Biochemist: A histidine lies in a loop at this site, with arginines for neighbours. The target is the phosphohistidine phosphatase SixA from Tissierellia, and the design is an 87-residue minibinder.

Target: MSKYLILYRHGMAEDKEKSTDDDLRSLSLRGKKLLKKSVSGFKTMLGNHKNIKIYSSPKLRARETADMLSEELDLEDPIYLDFLGTGGSVRLLRDLVTDIEPETAAIIVGQQPFLSLWSQELSGTFLRFKKGTAACFKLPDEGGEAKAELTWYLQTREFVKIDEK

Starting binder: MNVKDLNFMKLVMDILDRFDGKSLINLAKKVEKMDLDILRMFLEFVKEYEKELKKKGELTEERKEGFEQIKNLVESEIKIKEKEEKQ

Here is the predicted structure of the unmutated complex.
């Protein structure tokens, strides 16, 4: 009974110049539009699972991305976790994944550079995440130190193309 | 480290010129070892250098991305170390 982890980088955000707190920087209008165009291709790659859960960094750009995904995919509201914002420990990420029920896909919406660092720690493969990029890993049947296996890794433009005829 | 320290400049330029996993992992390790005062100085340096490149017209989209990642990494470590000081 397989578990999957999807690392998802937030969409394009507004520039920083007007905010005193980077955590409150929102998605740009262009970022929202592009993300919305990509969702059906993402849904195709996500596939079917008994349970799909979204977890998110508390940074606003990540929350807005997670909220849009949950709405467009008709999922329960995202769960916001502080450690996904600080990016400190892959151990906390492993603990989260260990508690997930079988046949569940967990979507983790976050920011760079932590997604790249986590991909290295989880799978031994360093992945670059452009905004709106996602990578899917099949998790070992038991928790512990076994490496996750990368099953797909796609950028926004590829998600858009999947749904084009 | 001083804001004008060439070591700060070298750390930033390694990311901006050689955008690969090795450079990023190396930066993450060094940032983890910096104490809080140095982290704050480094963050200030990074922000000011980004502004300087923007004024010169040298802040490409790829360089903006590099700066975002550096700032996220340093800001995260600052938050972790601030929490440790309050406990």

How do they meet?

Structural biologist: Mainly through the binder's fourth helix, with help from its second and third. All structures and binding outcomes here are computational estimates, and none has been measured. Each trial modifies the best design so far, the reference, and is compared with it.

Biochemist: True or false: with binder replacements Glu65 to Lys and Asn72 to Glu, the design binds less tightly than the reference.

Structural biologist: True, it is predicted to bind far less tightly, so neither is kept. On the fourth helix, Glu65 forms a salt bridge with target Arg9, and Asn72 hydrogen-bonds to the backbone of target Gln112. The variant has no reliable placement on the target. Lysine may repel Arg9, but this trial cannot separate the two replacements.

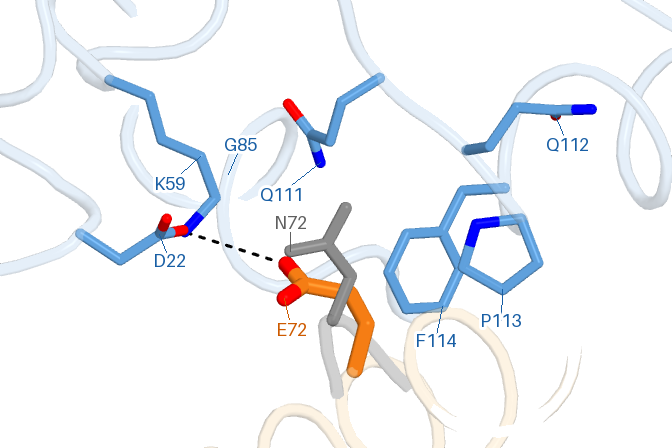
Asn72 to Glu, with the old side chain gray, the new one orange, and target residues including Gln111, Gln112 and Pro113 blue. Only one of the repeated predictions is pictured each time, with dashes for its possible hydrogen bonds; the description keeps to bonds found in a majority of the models.

Biochemist: Can you tell me whether Lys54 to Val with Glu75 to Ser makes a weaker binder?

Structural biologist: Not weaker, just about equivalent in the prediction, and the reference stands. Lys54, on the third helix, gives up a salt bridge with target Glu17, while position 75, on the fourth, sheds a negative charge near target Asp22. Neither new side chain keeps a steady contact. Lost attraction and relieved repulsion may cancel, or both may matter little.

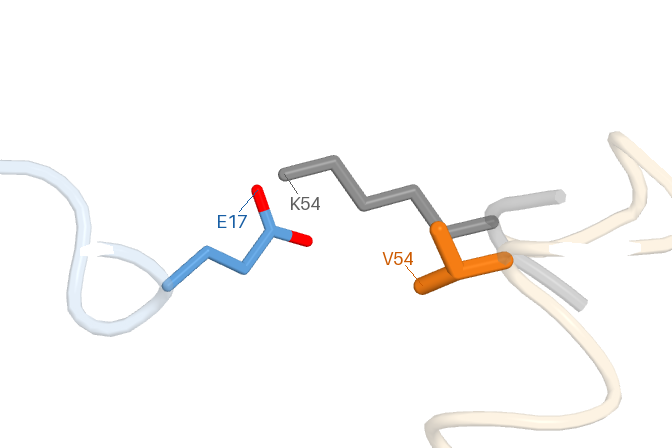
Lys54 to Val, beside target Glu17.

Biochemist: True or false: Glu68 to Arg with Ser76 to Pro strengthens binding.

Structural biologist: False; predicted binding gets much weaker, and both are discarded. In the reference's fourth helix, Glu68 pairs with target Arg25 and Arg61. Ser76 hydrogen-bonds to the backbone of target Thr86 and rests against that residue and Phe114. The variant finds no convincing position. Arginine facing arginines could be responsible, as could proline distorting the helix.

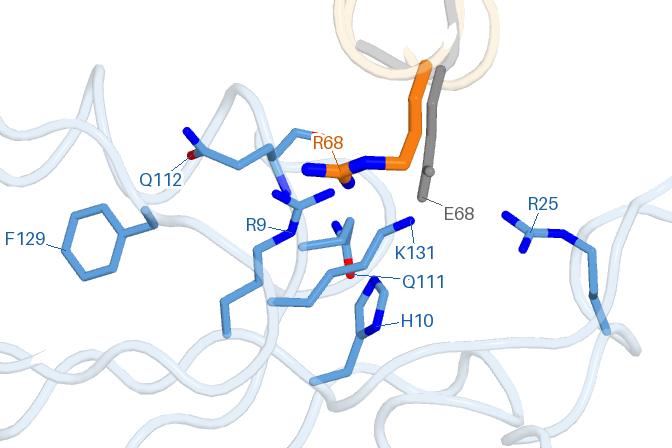
Glu68 to Arg, overlaid on the reference pose near target Arg9, His10, Arg25 and Lys131.

Biochemist: How would you describe the impact of Gln69 to Asn?

Structural biologist: Negligible, by the prediction, so the reference keeps glutamine. Gln69 reaches from the fourth helix to target Gln112 and Pro113. The shorter asparagine retains only Pro113, which suggests that this position's contact with Gln112 is dispensable.

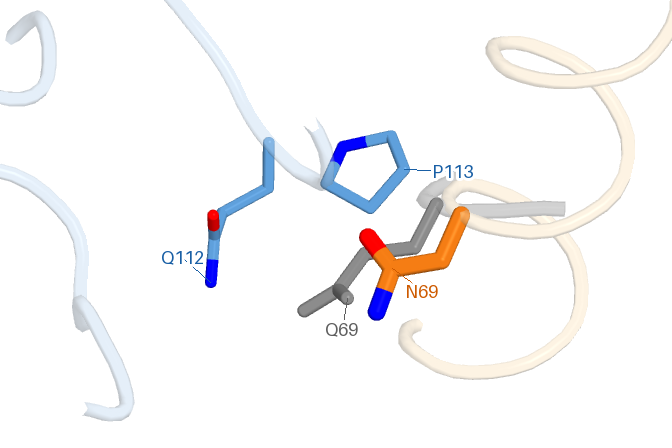
Gln69 to Asn, with target Gln112 and Pro113.

Biochemist: Up, down, or flat: binding after Glu65 to Arg?

Structural biologist: Down sharply, as modelled, and glutamate stays. The acid that pairs with target Arg9 becomes a long, positive side chain, and no dependable complex emerges. This replacement stands alone, so it accounts for the loss, probably by turning attraction into repulsion. That also fits the earlier result with lysine here.

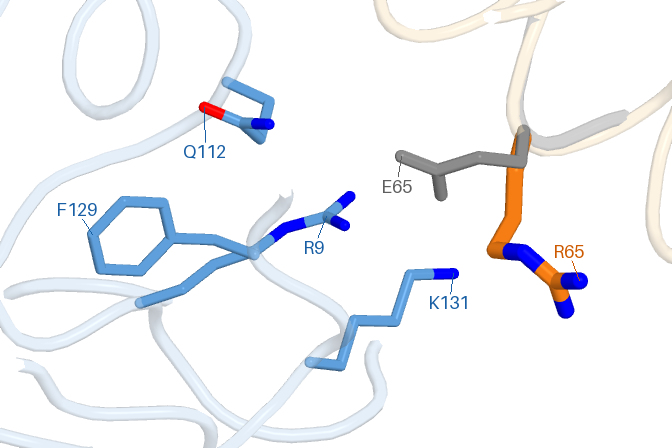
Glu65 to Arg, superimposed on the reference pose beside target Arg9, Gln112, Phe129 and Lys131.

Biochemist: What does Gln69 to Phe, together with Lys83 to Glu, do to affinity?

Structural biologist: It lowers predicted affinity greatly, and neither is retained. Gln69 lies against target Gln112 and Pro113, whereas Lys83, farther along the fourth helix, has no regular partner in this reference. The variant's placement is too uncertain to read contacts from. A bulky ring may fit poorly where either amide is tolerated, but the charge reversal could also contribute.

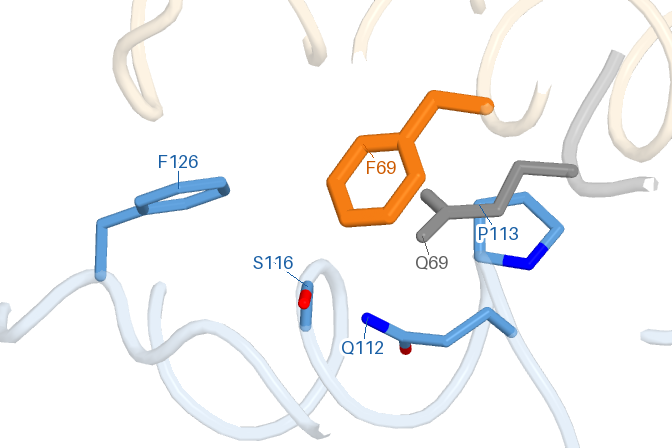
Gln69 to Phe, with target Gln112, Pro113, Ser116 and Phe126.

Biochemist: True or false: the Lys71 to Gln variant binds less tightly than the reference.

Structural biologist: False; it is predicted to bind more tightly and becomes the reference. Lys71, on the fourth helix, holds a positive charge close to target Lys16, which the neutral glutamine only grazes. Binder Glu50 now forms a salt bridge with Lys16, although binder Glu68 loses its bridge to target Arg61. Removing the repulsion plausibly frees Lys16 to pair with an acid.

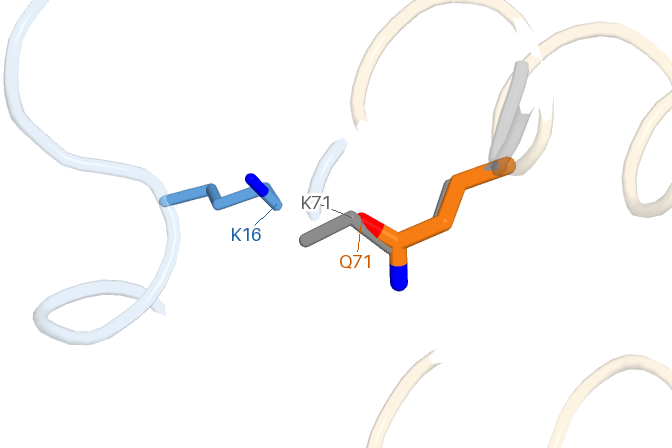
Lys71 to Gln, beside target Lys16.

Biochemist: I wonder whether Lys64 to Glu with Phe67 to Trp makes a weaker binder.

Structural biologist: Yes, a weaker one in the prediction, so both are dropped. On the fourth helix, position 64 has no lasting target contact either way, and either ring at 67 just brushes target Lys16. Some contacts even appear elsewhere, including binder Glu68 with target Arg61. The contacts do not explain this decline.

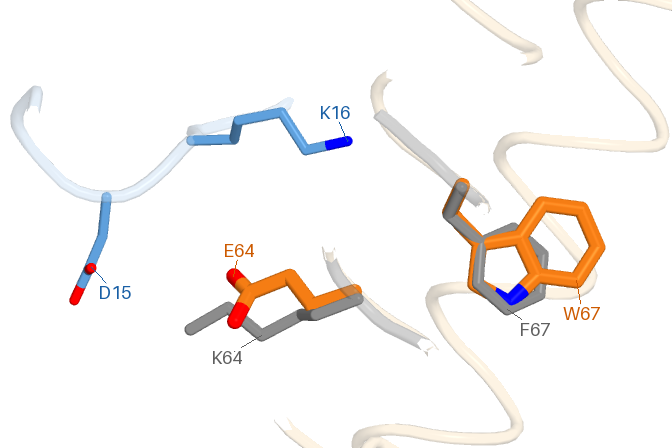
Lys64 to Glu and Phe67 to Trp, with target Asp15 and Lys16.

Biochemist: True or false: Leu24 to Phe with Lys54 to Asp strengthens binding.

Structural biologist: False; computed binding weakens, and the reference holds. Leu24, on the second helix, nestles against target Pro113, Leu117 and Phe126, while phenylalanine misses Leu117. Asp54 loses the salt bridge to target Glu17. The bridges from binder Glu50 to target Lys16 and binder Glu68 to target Arg9 also disappear. Either the larger ring or an acid near Glu17 might unsettle the fit.

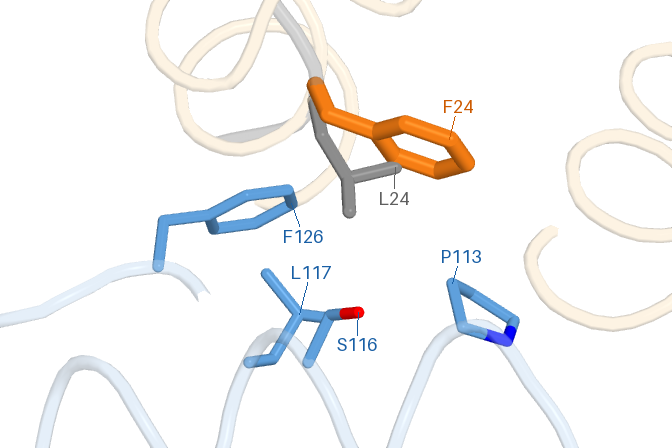
Leu24 to Phe, among target Pro113, Ser116, Leu117 and Phe126.

Biochemist: How would you describe the impact of Lys54 to Arg plus Glu65 to Arg?

Structural biologist: Strongly negative, according to the prediction, and neither goes forward. The original residues pair with target Glu17 and Arg9 respectively, but the variant cannot be placed with confidence. Position 54 keeps its charge, and arginine at 65 is already damaging alone, so that reversal is the likelier cause.

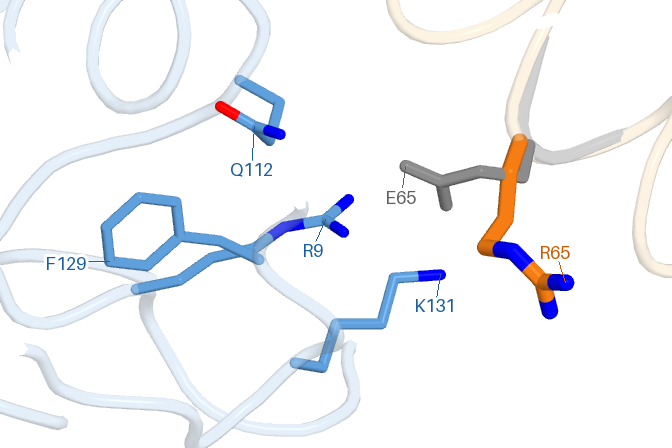
Glu65 to Arg, laid onto the reference pose near target Arg9 and Lys131.

Biochemist: Up, down, or flat: binding after Phe19 to His?

Structural biologist: Roughly flat, as computed, so phenylalanine remains. This binder loop residue leans on target Arg128 and hydrogen-bonds to it through its own backbone. Histidine loses the packing but keeps the bond, and binder Ile25 gains contact with target Gln120. Packing against Arg128 may therefore add little, or its loss may be offset.

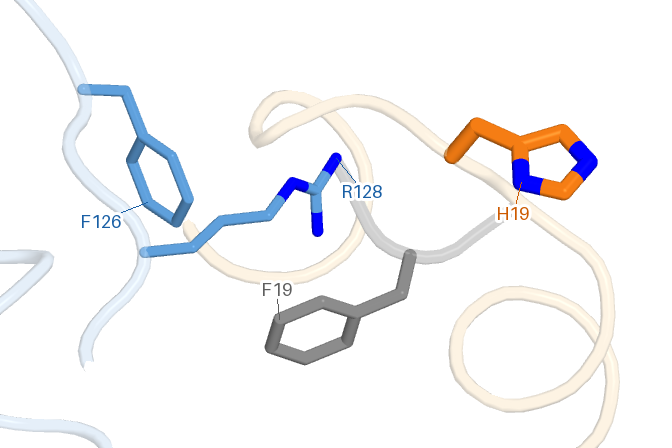
Phe19 to His, with target Phe126 and Arg128.

Biochemist: What does Glu75 to Pro do to affinity?

Structural biologist: It lowers the expected affinity and is set aside. Proline removes the negative charge near target Asp22 and makes no steady contact itself, while binder Ser76 gains a hydrogen bond to the backbone of target Gly85. Serine also removes that charge, with no net penalty in its paired trial, so I suspect that proline strains the fourth helix. It lacks the amide hydrogen needed for helical hydrogen bonding.

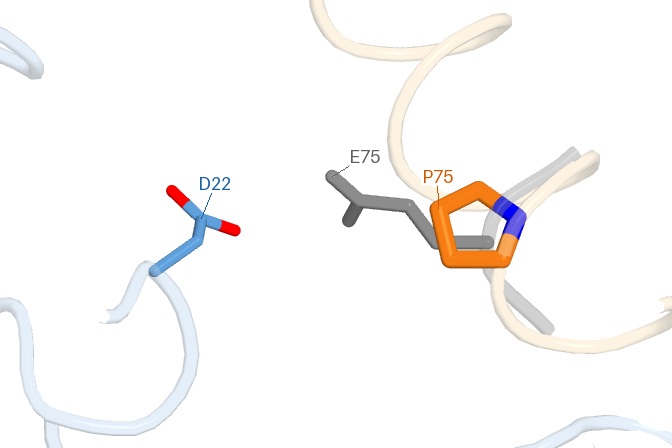
Glu75 to Pro, beside target Asp22.

Biochemist: True or false: combining Gln69 to Asn with Ser76 to Gly gives looser binding than the reference.

Structural biologist: False; modelled binding is tighter, and both enter the reference. Asn69 again keeps target Pro113 and lets go of Gln112. Gly76 only skims target Thr86, giving up serine's hydrogen bond and packing. Binder Lys79 now rests on Thr86, and binder Glu68 regains target Arg61 while losing Arg9 and Lys131. Asn69 alone is neutral in the starting design, so glycine or the combination may let the helix settle differently.

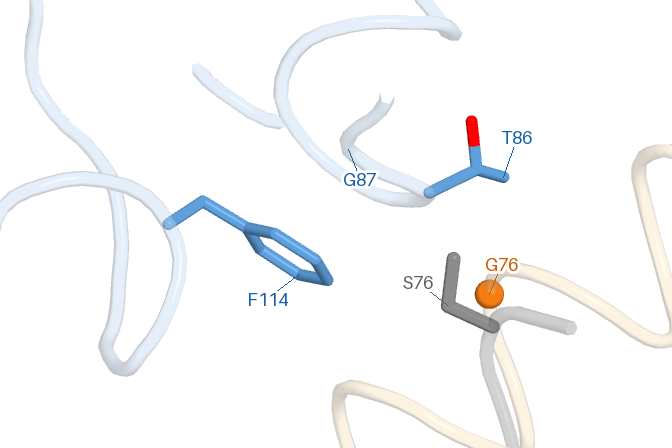
Ser76 to Gly, with target Thr86, Gly87 and Phe114.

Biochemist: Can you tell me whether Leu24 to Thr with Glu65 to Asp makes a weaker binder?

Structural biologist: Not weaker; it is predicted to be stronger, in fact, and both carry forward. Thr24 keeps target Leu117 and Phe126 but releases Pro113, while binder Phe19 gains packing against target Gln112, Pro113 and Ser116. Asp65 preserves the salt bridge to target Arg9 and adds Lys131. The smaller threonine may make room for Phe19, and the shorter acid may sit better between the positive groups, but neither can be credited separately.

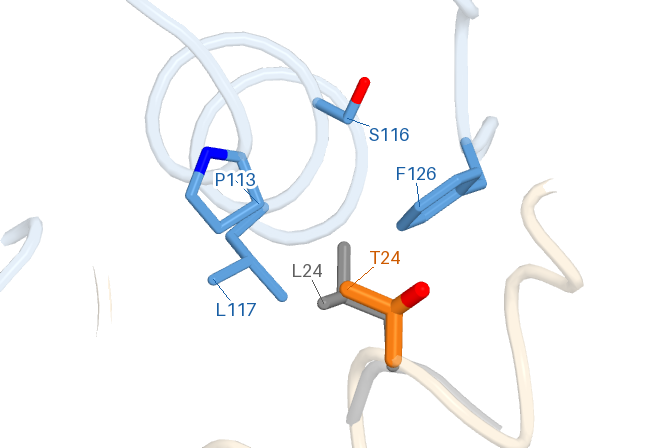
Leu24 to Thr, among target Pro113, Ser116, Leu117 and Phe126.

Biochemist: True or false: Glu68 to Lys with Lys83 to Val strengthens binding.

Structural biologist: False; predicted binding is far weaker, and the reference is unchanged. Glu68 now pairs with target Arg25, Arg61 and Lys131, and Lys83 with target Asp82. The variant has no trustworthy bound arrangement. Lysine at 68 probably repels that positive cluster, as arginine would, though losing the charge at 83 may matter too.

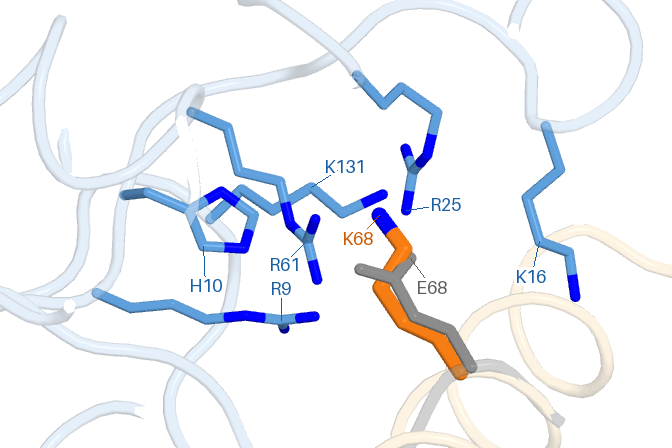
Glu68 to Lys, overlaid on the reference pose near target Arg25, Arg61 and Lys131.

Biochemist: How would you describe the impact of Leu73 to Gly?

Structural biologist: Negative, in the prediction, so leucine stays. From the fourth helix it presses against target Pro113 and Phe114, which glycine hardly reaches. Binder Phe19 also loses its packing with target Gln112, Pro113 and Ser116. Removing the side chain probably leaves a gap at this hydrophobic patch and may loosen the helix.

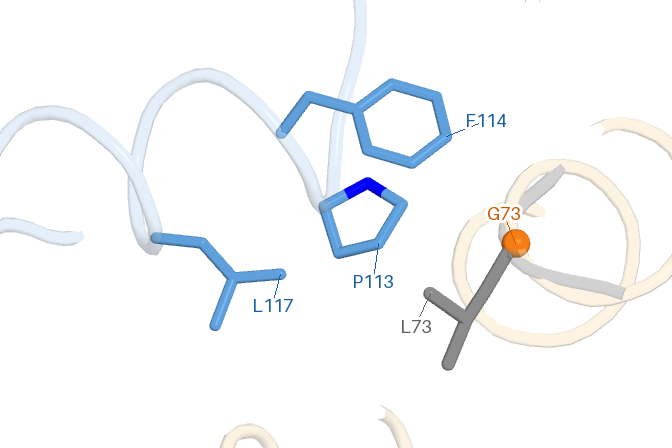
Leu73 to Gly, with target Pro113, Phe114 and Leu117.

Biochemist: Which design comes out best overall?

Structural biologist: The one carrying Leu24 to Thr, Glu65 to Asp, Gln69 to Asn, Lys71 to Gln and Ser76 to Gly. Its predicted binding is far better than the starting design's, and its interface is modelled with confidence.

Final binder: MNVKDLNFMKLVMDILDRFDGKSTINLAKKVEKMDLDILRMFLEFVKEYEKELKKKGELTEERKDGFENIQNLVEGEIKIKEKEEKQ

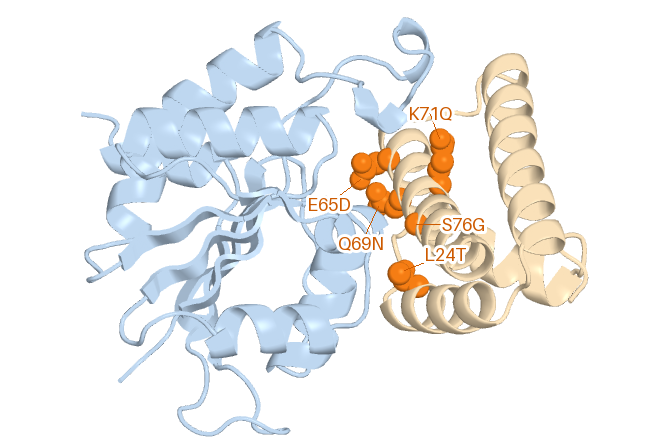
The whole final complex, with the target pale blue, the binder pale orange, and side chains that differ from the start as orange spheres.

Biochemist: So what does this target want from a binder?

Structural biologist: The predictions favor acids facing its positive cluster: binder Asp65 against target Arg9 and Lys131, and binder Glu68 against Arg25, Arg61 and Lys131. Near target Lys16, they favor neutral glutamine at binder position 71, with Glu50 supplying the opposite charge.

They also favor hydrophobic cover, with binder Leu73 on target Pro113 and Phe114, and binder Phe19 and Ile25 around target Phe126. Compact residues suit binder positions 24, 69 and 76, although those gains come from paired replacements. Binder Asn72 supplies hydrogen bonds to target Arg61 and the Gln112 backbone.

Above all, the predictions argue against positive charge at 65 or 68. They also discourage proline in the fourth helix, stripping the side chain from 73 and, less certainly, bulky rings at 24 or 69.